Side-chain replacements in a minibinder against a fungal DUF1748 protein

The target, a DUF1748-domain-containing protein from fungi: MAFGRLFHYAFDAALLSTVLAGVRRSSGFSPDTTLISDPTARGIADKFLGVGETVFDMLQGTAVNSSYFKRDQPQPPAGSS

The starting design, a minibinder of 94 residues: PSIEELLAESERELEGAAGASLEKKHAAIGKMHFLLAIYFFMKFEELKNEPPDPNLSPEENRRERRRKALEIVRLAIKDIFKTRKITDKVLDNQ

Structure prediction before any mutation:
Amino acid sequence: MAFGRLFHYAFDAALLSTVLAGVRRSSGFSPDTTLISDPTARGIADKFLGVGETVFDMLQGTAVNSSYFKRDQPQPPAGSS
Amino acid sequence: PSIEELLAESERELEGAAGASLEKKHAAIGKMHFLLAIYFFMKFEELKNEPPDPNLSPEENRRERRRKALEIVRLAIKDIFKTRKITDKVLDNQ
């Protein structure tokens, strides 16, 4: 029983949070956590959404990043063939 | 190989992990979730990069983009719950 089942539920939550970040980035809609009056619940919600934004940023960085890497590197050796 | 092919392979590996060591179960579960994250990232990036339809008003384009985004969410929720059910079966078989 003590197998990290909680750890796997964290994967589910992170994936859901990533999807919500995708909605925001593609359509401009996101949950408004300032409507949550309980500061503990608001803090949890903010951290949850922040996970998804971070995962999305990492994936976006990786996906763009042949070109972003090229931006950061000196140009390739002369001899483009 | 496409992300869809990698996902299908990962799902098969996860289903086949029921009798495997706990370490292999964790690896298969993690791989499945990672590939799903990439898949939905790609879906949302594709939507983001889609140009507006010039035959629609700005308001109609915004509504259409929202509808497409919610369709992606609907599919994502199904896949997340499917993966959770498989994961629970794999873990509970021990």

The target site is mostly helical. One stretch runs from the polar Arg5, His8 and Asp12, through the hydrophobic Phe11, Leu15, Val19 and Val23, to Ser26 and Ser27. Another presents Phe56, Leu59, Gln60 and Ala63, and loops contribute Phe29, Tyr68 and Phe69. The starting binder has three helices and meets this surface with the second and third. All structures and binding outcomes here are computed, not measured. Each design modifies the running best, initially the starting sequence, and is compared with it.

1. D88N, in binder helix 3, leaves predicted binding about the same. Asp88 only grazes target Tyr9, and Asn88 only grazes target Arg5, while binder Leu91 loses its contact with that arginine. The charge at this peripheral position seems to matter little here. The running best keeps Asp88.

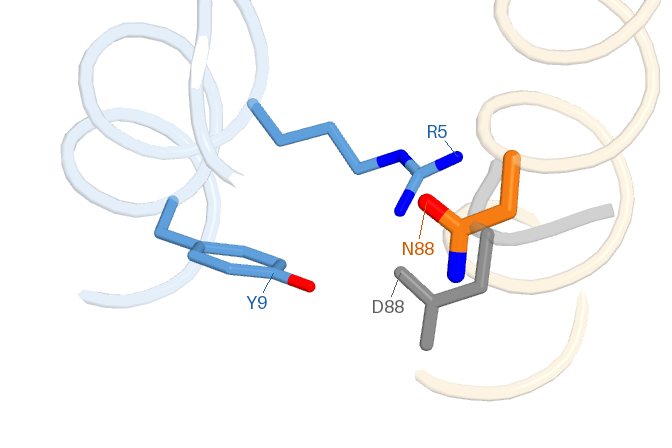
D88N beside target Arg5 and Tyr9, with the old side chain gray, the new one orange and target residues blue, as in every close-up. Dashes in these pictures mark polar contacts in a single prediction; the text counts only contacts that most of the models share.

2. L36K and A37D, both in helix 2, come out level in the prediction. Lys36 rests against target Leu15 as leucine does, plausibly through the hydrocarbon part of its side chain. Asp37, like alanine, only brushes Leu15 and Leu59 of the target, and now also Thr18 and Val55. Losses elsewhere include the hydrogen bond from binder His33 to target Asp12. The new charges bring no net gain, and neither is kept.

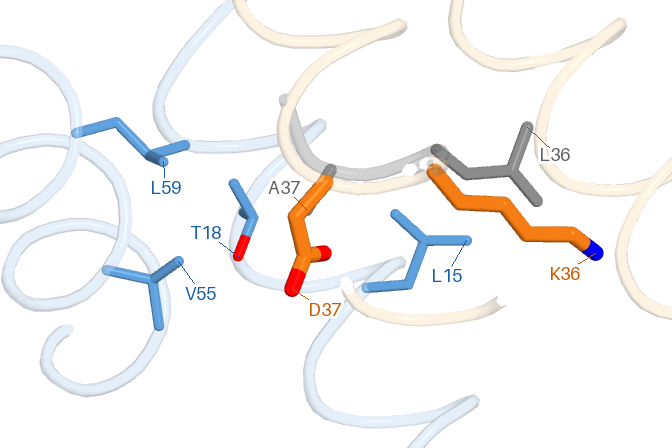
L36K and A37D with target Leu15, Thr18, Val55 and Leu59.

3. R66L, in helix 3, is computed to be neutral. Arg66 lies against target Phe29; leucine keeps that contact and adds target Ser27. Either side chain can offer nonpolar surface to an aromatic ring, which may explain the tolerance. Arg66 stays.

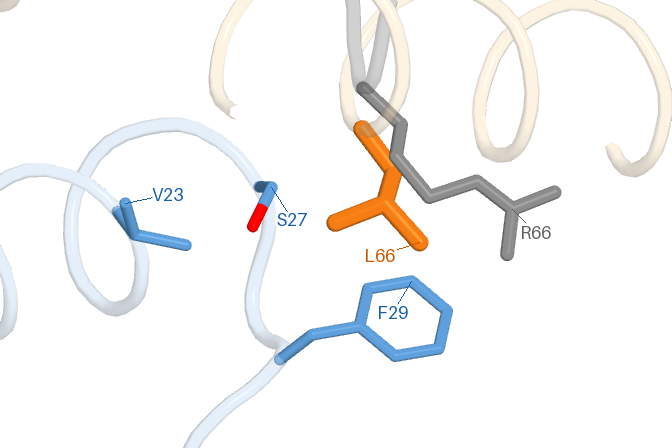
R66L with target Val23, Ser27 and Phe29.

4. F44H in helix 2 and A69S in helix 3 make a poorer predicted binder. In the running best, Phe44 nestles among target Val19, Gly22, Val23 and Phe56, while Ala69 just reaches target Ser26 and Ser27. The variant cannot be placed reliably, so its contacts are unknown. A smaller, polar ring in that hydrophobic patch is the likelier cause, but the replacements are not separated. Both are dropped.

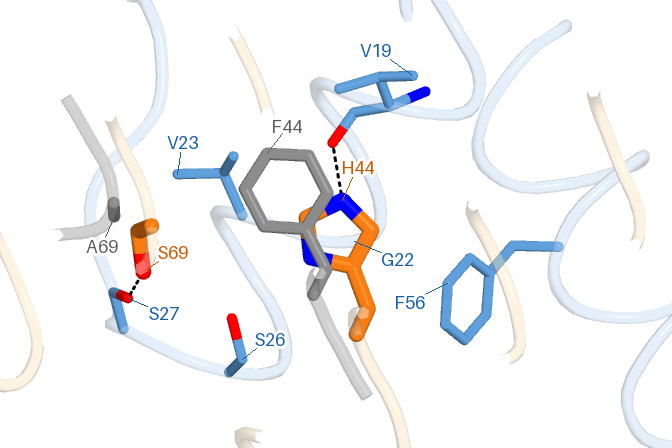
F44H and A69S with target Val19, Gly22, Val23, Ser26, Ser27 and Phe56.

5. A69D makes little difference to the prediction. Where alanine hardly reaches the target, aspartate hydrogen-bonds to its Ser26 and Ser27 and touches its Val23. However, binder Leu47 and Lys48 lose Ser26, and binder Phe41 loses target Ala63. The new bonds may simply offset the lost packing, and Ala69 remains.

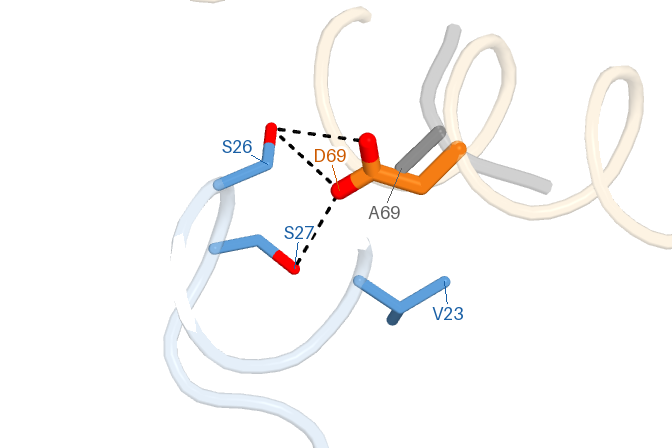
A69D with target Val23, Ser26 and Ser27.

6. With H26D and F41V, both in helix 2, the design comes out ahead in the prediction. Asp26 turns a packing contact with target His8 into a hydrogen bond. Val41 retains target Phe56, Leu59 and Gln60 but gives up Ala63. Elsewhere, binder Ile29, Phe34 and Ile38 gain contact with target Phe11, Leu59 and Phe69, respectively. The smaller valine may let the helix settle more closely, or the hydrogen bond may steady it; neither replacement can be credited alone. Both enter the running best.

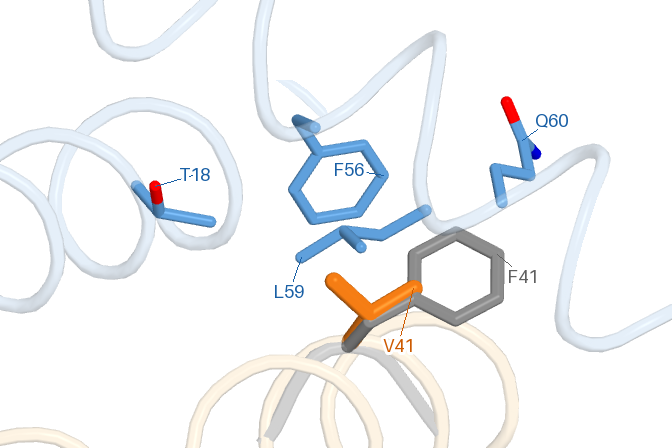
F41V with target Thr18, Phe56, Leu59 and Gln60, the earlier binder superimposed on the new pose.

7. E5K in helix 1 and I38L in helix 2 leave the predicted binding essentially unchanged. Binder position 5 has no lasting target contact with either charge. Leu38 meets target Ala63 in place of the Leu59 and Phe69 that isoleucine touches, apparently an even trade of hydrophobic partners. Neither replacement is retained.

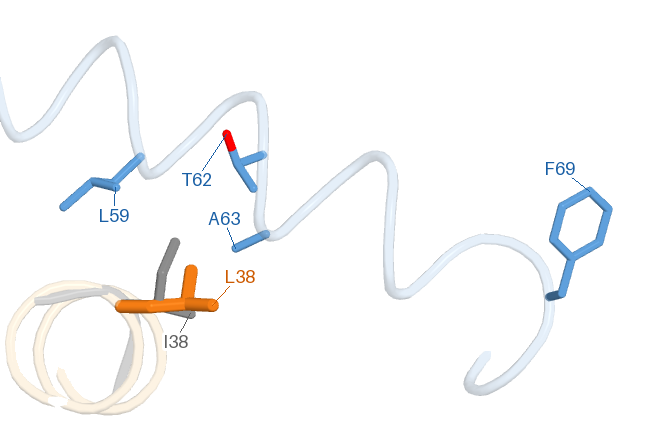
I38L with target Leu59, Thr62, Ala63 and Phe69.

8. F44E and R66K are computed to be strongly unfavorable. Phe44 of the running best contacts target Val19, Gly22, Val23, Ser26 and Phe56, whereas Arg66 now only skims target Ser27 and Phe29. No dependable pose emerges for the variant. Since lysine conserves the charge at a position that already tolerates leucine, suspicion falls on Glu44, whose carboxylate would be costly to bury. This remains an inference, and both are discarded.

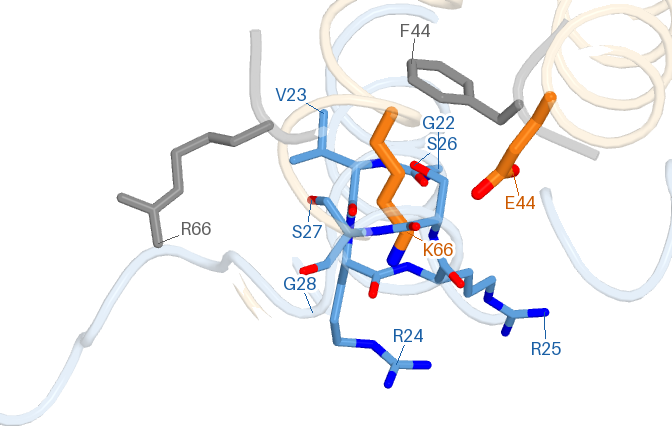
F44E and R66K near target Gly22 through Gly28, with the variant superimposed on the earlier design's pose.

9. P1Q, at the binder's N-terminus, gives a better predicted binder. Proline lightly touches target Tyr68 and Lys70, and glutamine lightly touches only Tyr68. These marginal contacts do not explain the gain. Gln1 joins the running best.

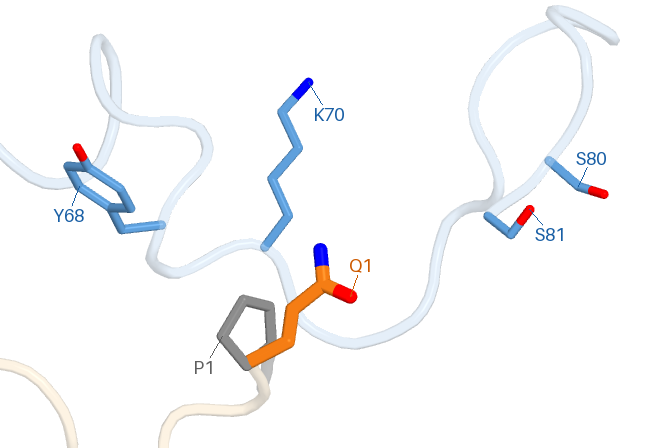
P1Q with target Tyr68, Lys70, Ser80 and Ser81.

10. V41W in helix 2, with A69H and D88W in helix 3, comes out far behind in the prediction. Val41 sits against target Phe56, Leu59 and Gln60. Ala69 lies at the fringe of target Val23, Ser26 and Ser27, and Asp88 at the fringe of target Arg5 and Tyr9. All three side chains grow, and the complex cannot be modelled with confidence. Crowding is plausible, but no single replacement can be blamed, and none is kept.

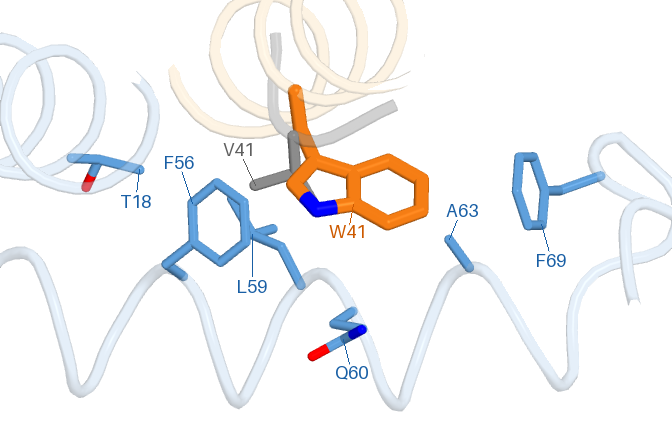
V41W with target Thr18, Phe56, Leu59, Gln60, Ala63 and Phe69.

11. H33K, in helix 2, is computed to be unfavorable. His33 lies against target Phe11 and hydrogen-bonds to target Asp12. Lysine keeps Phe11, forms a salt bridge with Asp12, and hydrogen-bonds to target His8, including its backbone. Farther away, binder Ile3 and Ile38 lose target Phe69, and the packing around target Leu59 and Ala63 rearranges. The added polar bonds may not repay this shift or the cost of stripping water from lysine. His33 stays.

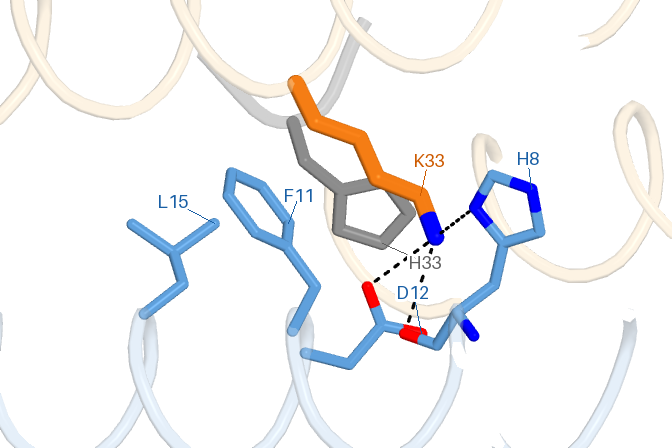
H33K with target His8, Phe11, Asp12 and Leu15.

12. M42Q, in helix 2, neither helps nor hurts in the prediction. Methionine rests on target Phe69 and Arg71, while the more polar glutamine only brushes target Ala63 and Phe69. Binder Glu45 gains contact with target Phe56, perhaps compensating. The running best retains Met42.

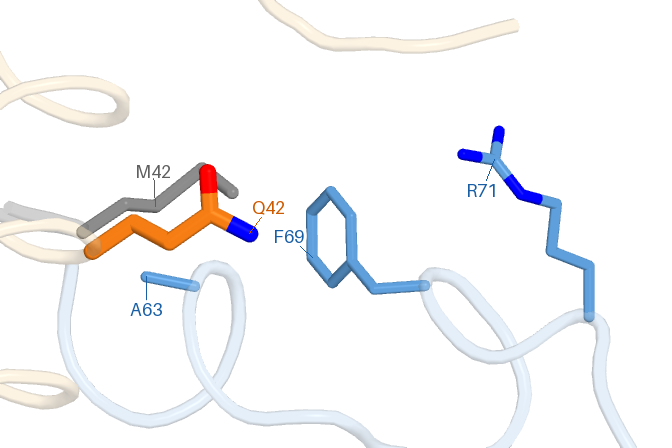
M42Q with target Ala63, Phe69 and Arg71.

13. E45R, also in helix 2, produces an equivalent predicted binder. Glutamate both touches and hydrogen-bonds to target Gln60. Arginine loses the bond but lies along Gln60 and reaches target Val64. Tolerance of the reversal suggests that negative charge is not needed here. Glu45 is kept.

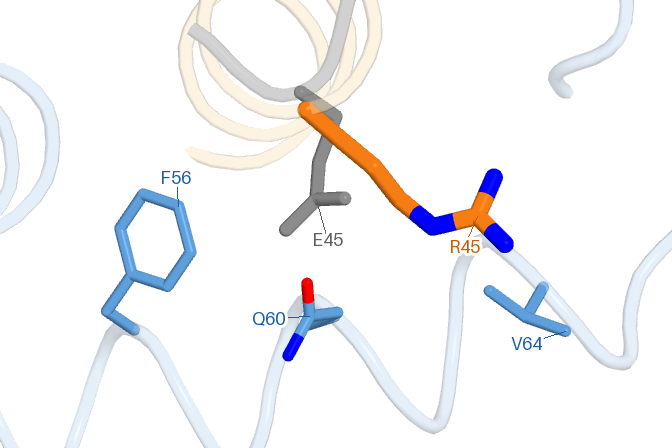
E45R with target Phe56, Gln60 and Val64.

14. L6Y, A37G and V73R, one in each helix, are together computed to be favorable. Leu6 contacts target Phe69, whereas Tyr6 meets the neighboring Tyr68, pairing aromatic rings. Gly37, like alanine, only grazes target Leu15 and Leu59. Arg73 keeps valine's contact with target Val19 and extends to Val23, presumably using its long hydrocarbon stem. Binder His33 also gains target Leu15, and binder Phe34 and Ile38 gain target Thr62. Broader packing may account for the gain, though individual shares are unknown. All three are carried forward.

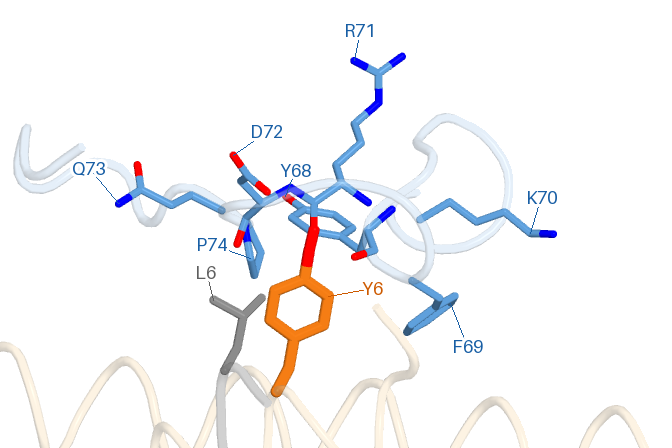
L6Y beside the target segment from Tyr68 to Pro74.

15. Q1V at the N-terminus and L47Q in helix 2 come out behind in the prediction. Valine, like glutamine, makes only glancing contact with target Tyr68 and Phe69. Gln47 hydrogen-bonds to target Ser26 where leucine packs against it, and binder Arg65 loses both Ser26 and Ser27. That disturbance could be responsible, but design 9 shows that position 1 can matter without firm contacts. Neither replacement is adopted.

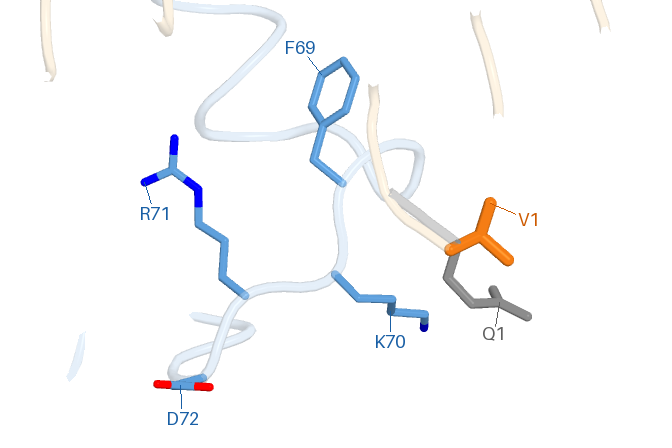
Q1V with target Phe69, Lys70, Arg71 and Asp72.

16. I29L, in helix 2, yields a much poorer predicted binder. Isoleucine contacts both His8 and Phe11 of the target; leucine keeps only His8. Binder Arg84 loses its salt bridge to target Asp12, and binder Leu91 loses His8. Binder His33 and Thr87 now touch His8, and binder Asp88 hydrogen-bonds to target Tyr9, evidently without making up the loss. Because these side chains are isomers, the result points to shape: moving the branch seems to unsettle this end of the interface. Ile29 stays.

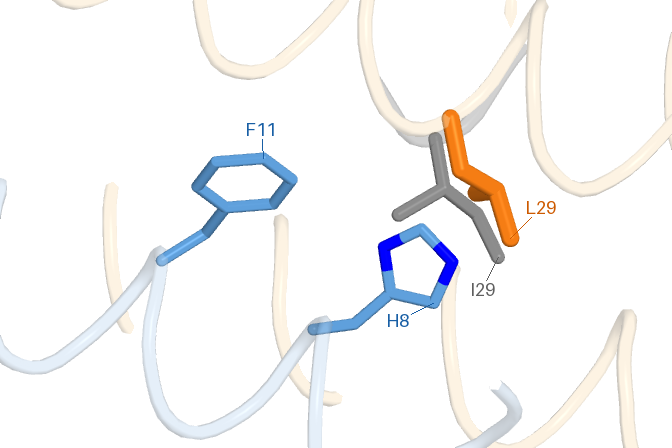
I29L with target His8 and Phe11.

17. E45Q leaves the design even with the running best in the prediction. Glutamine preserves the hydrogen bond to target Gln60 but loses glutamate's packing against it and target Phe56. Meanwhile, binder Lys48 gains a hydrogen bond to the backbone of target Arg25. As in design 13, the charge at position 45 appears dispensable. Glu45 remains.

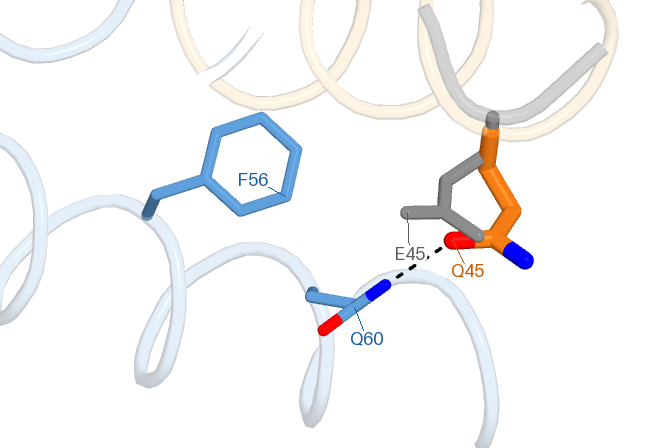
E45Q with target Phe56 and Gln60.

The best design overall is design 14, which carries P1Q, L6Y, H26D, A37G, F41V and V73R. It is a far better predicted binder than the start, and its interface is modelled with confidence.

Its sequence: QSIEEYLAESERELEGAAGASLEKKDAAIGKMHFLLGIYFVMKFEELKNEPPDPNLSPEENRRERRRKALEIRRLAIKDIFKTRKITDKVLDNQ

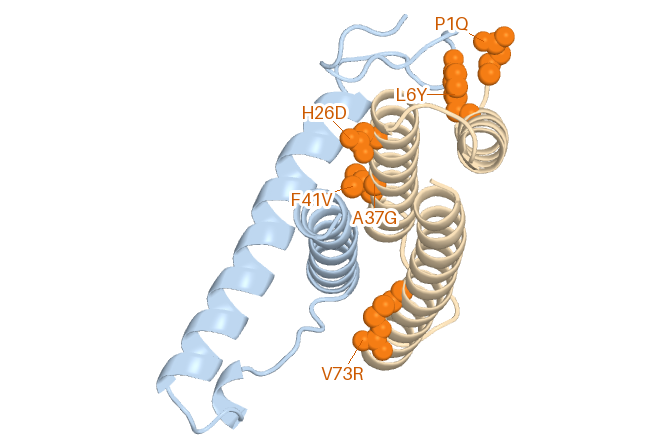
The whole final complex, with the target pale blue, the binder pale orange and side chains that differ from the start shown as orange spheres.

The predictions favor a broad hydrophobic interface with polar anchors. At its center, binder Phe44 covers target Val19, Gly22, Val23 and Phe56, supported by Phe40 and the long Arg73. Binder Leu36 and Ile80 cover target Leu15. A compact Val41 suits target Phe56, Leu59 and Gln60, while binder Tyr6, Phe34 and Ile38 extend the packing toward target Thr62, Tyr68 and Phe69. Support for Tyr6, Asp26, Gly37, Val41 and Arg73 comes only from combined replacements; Gln1 is favored on its own, for reasons the contacts leave open.

At the polar end, the predictions favor isoleucine at binder position 29 against target His8 and Phe11, histidine at 33 bonding to target Asp12, and aspartate at 26 bonding to His8. Binder Arg84 pairs with Asp12, and binder Asp88 and Asp92 with target Arg5. Positions 42, 45 and 66 tolerate changes in polarity or charge. The clearest replacements to avoid are leucine at 29 and lysine at 33. Less certainly, the predictions disfavor polar residues at 44 and added bulk at 41, 69 and 88 together. Extra hydrogen bonds bring no computed benefit in the designs where neighboring packing is lost with them.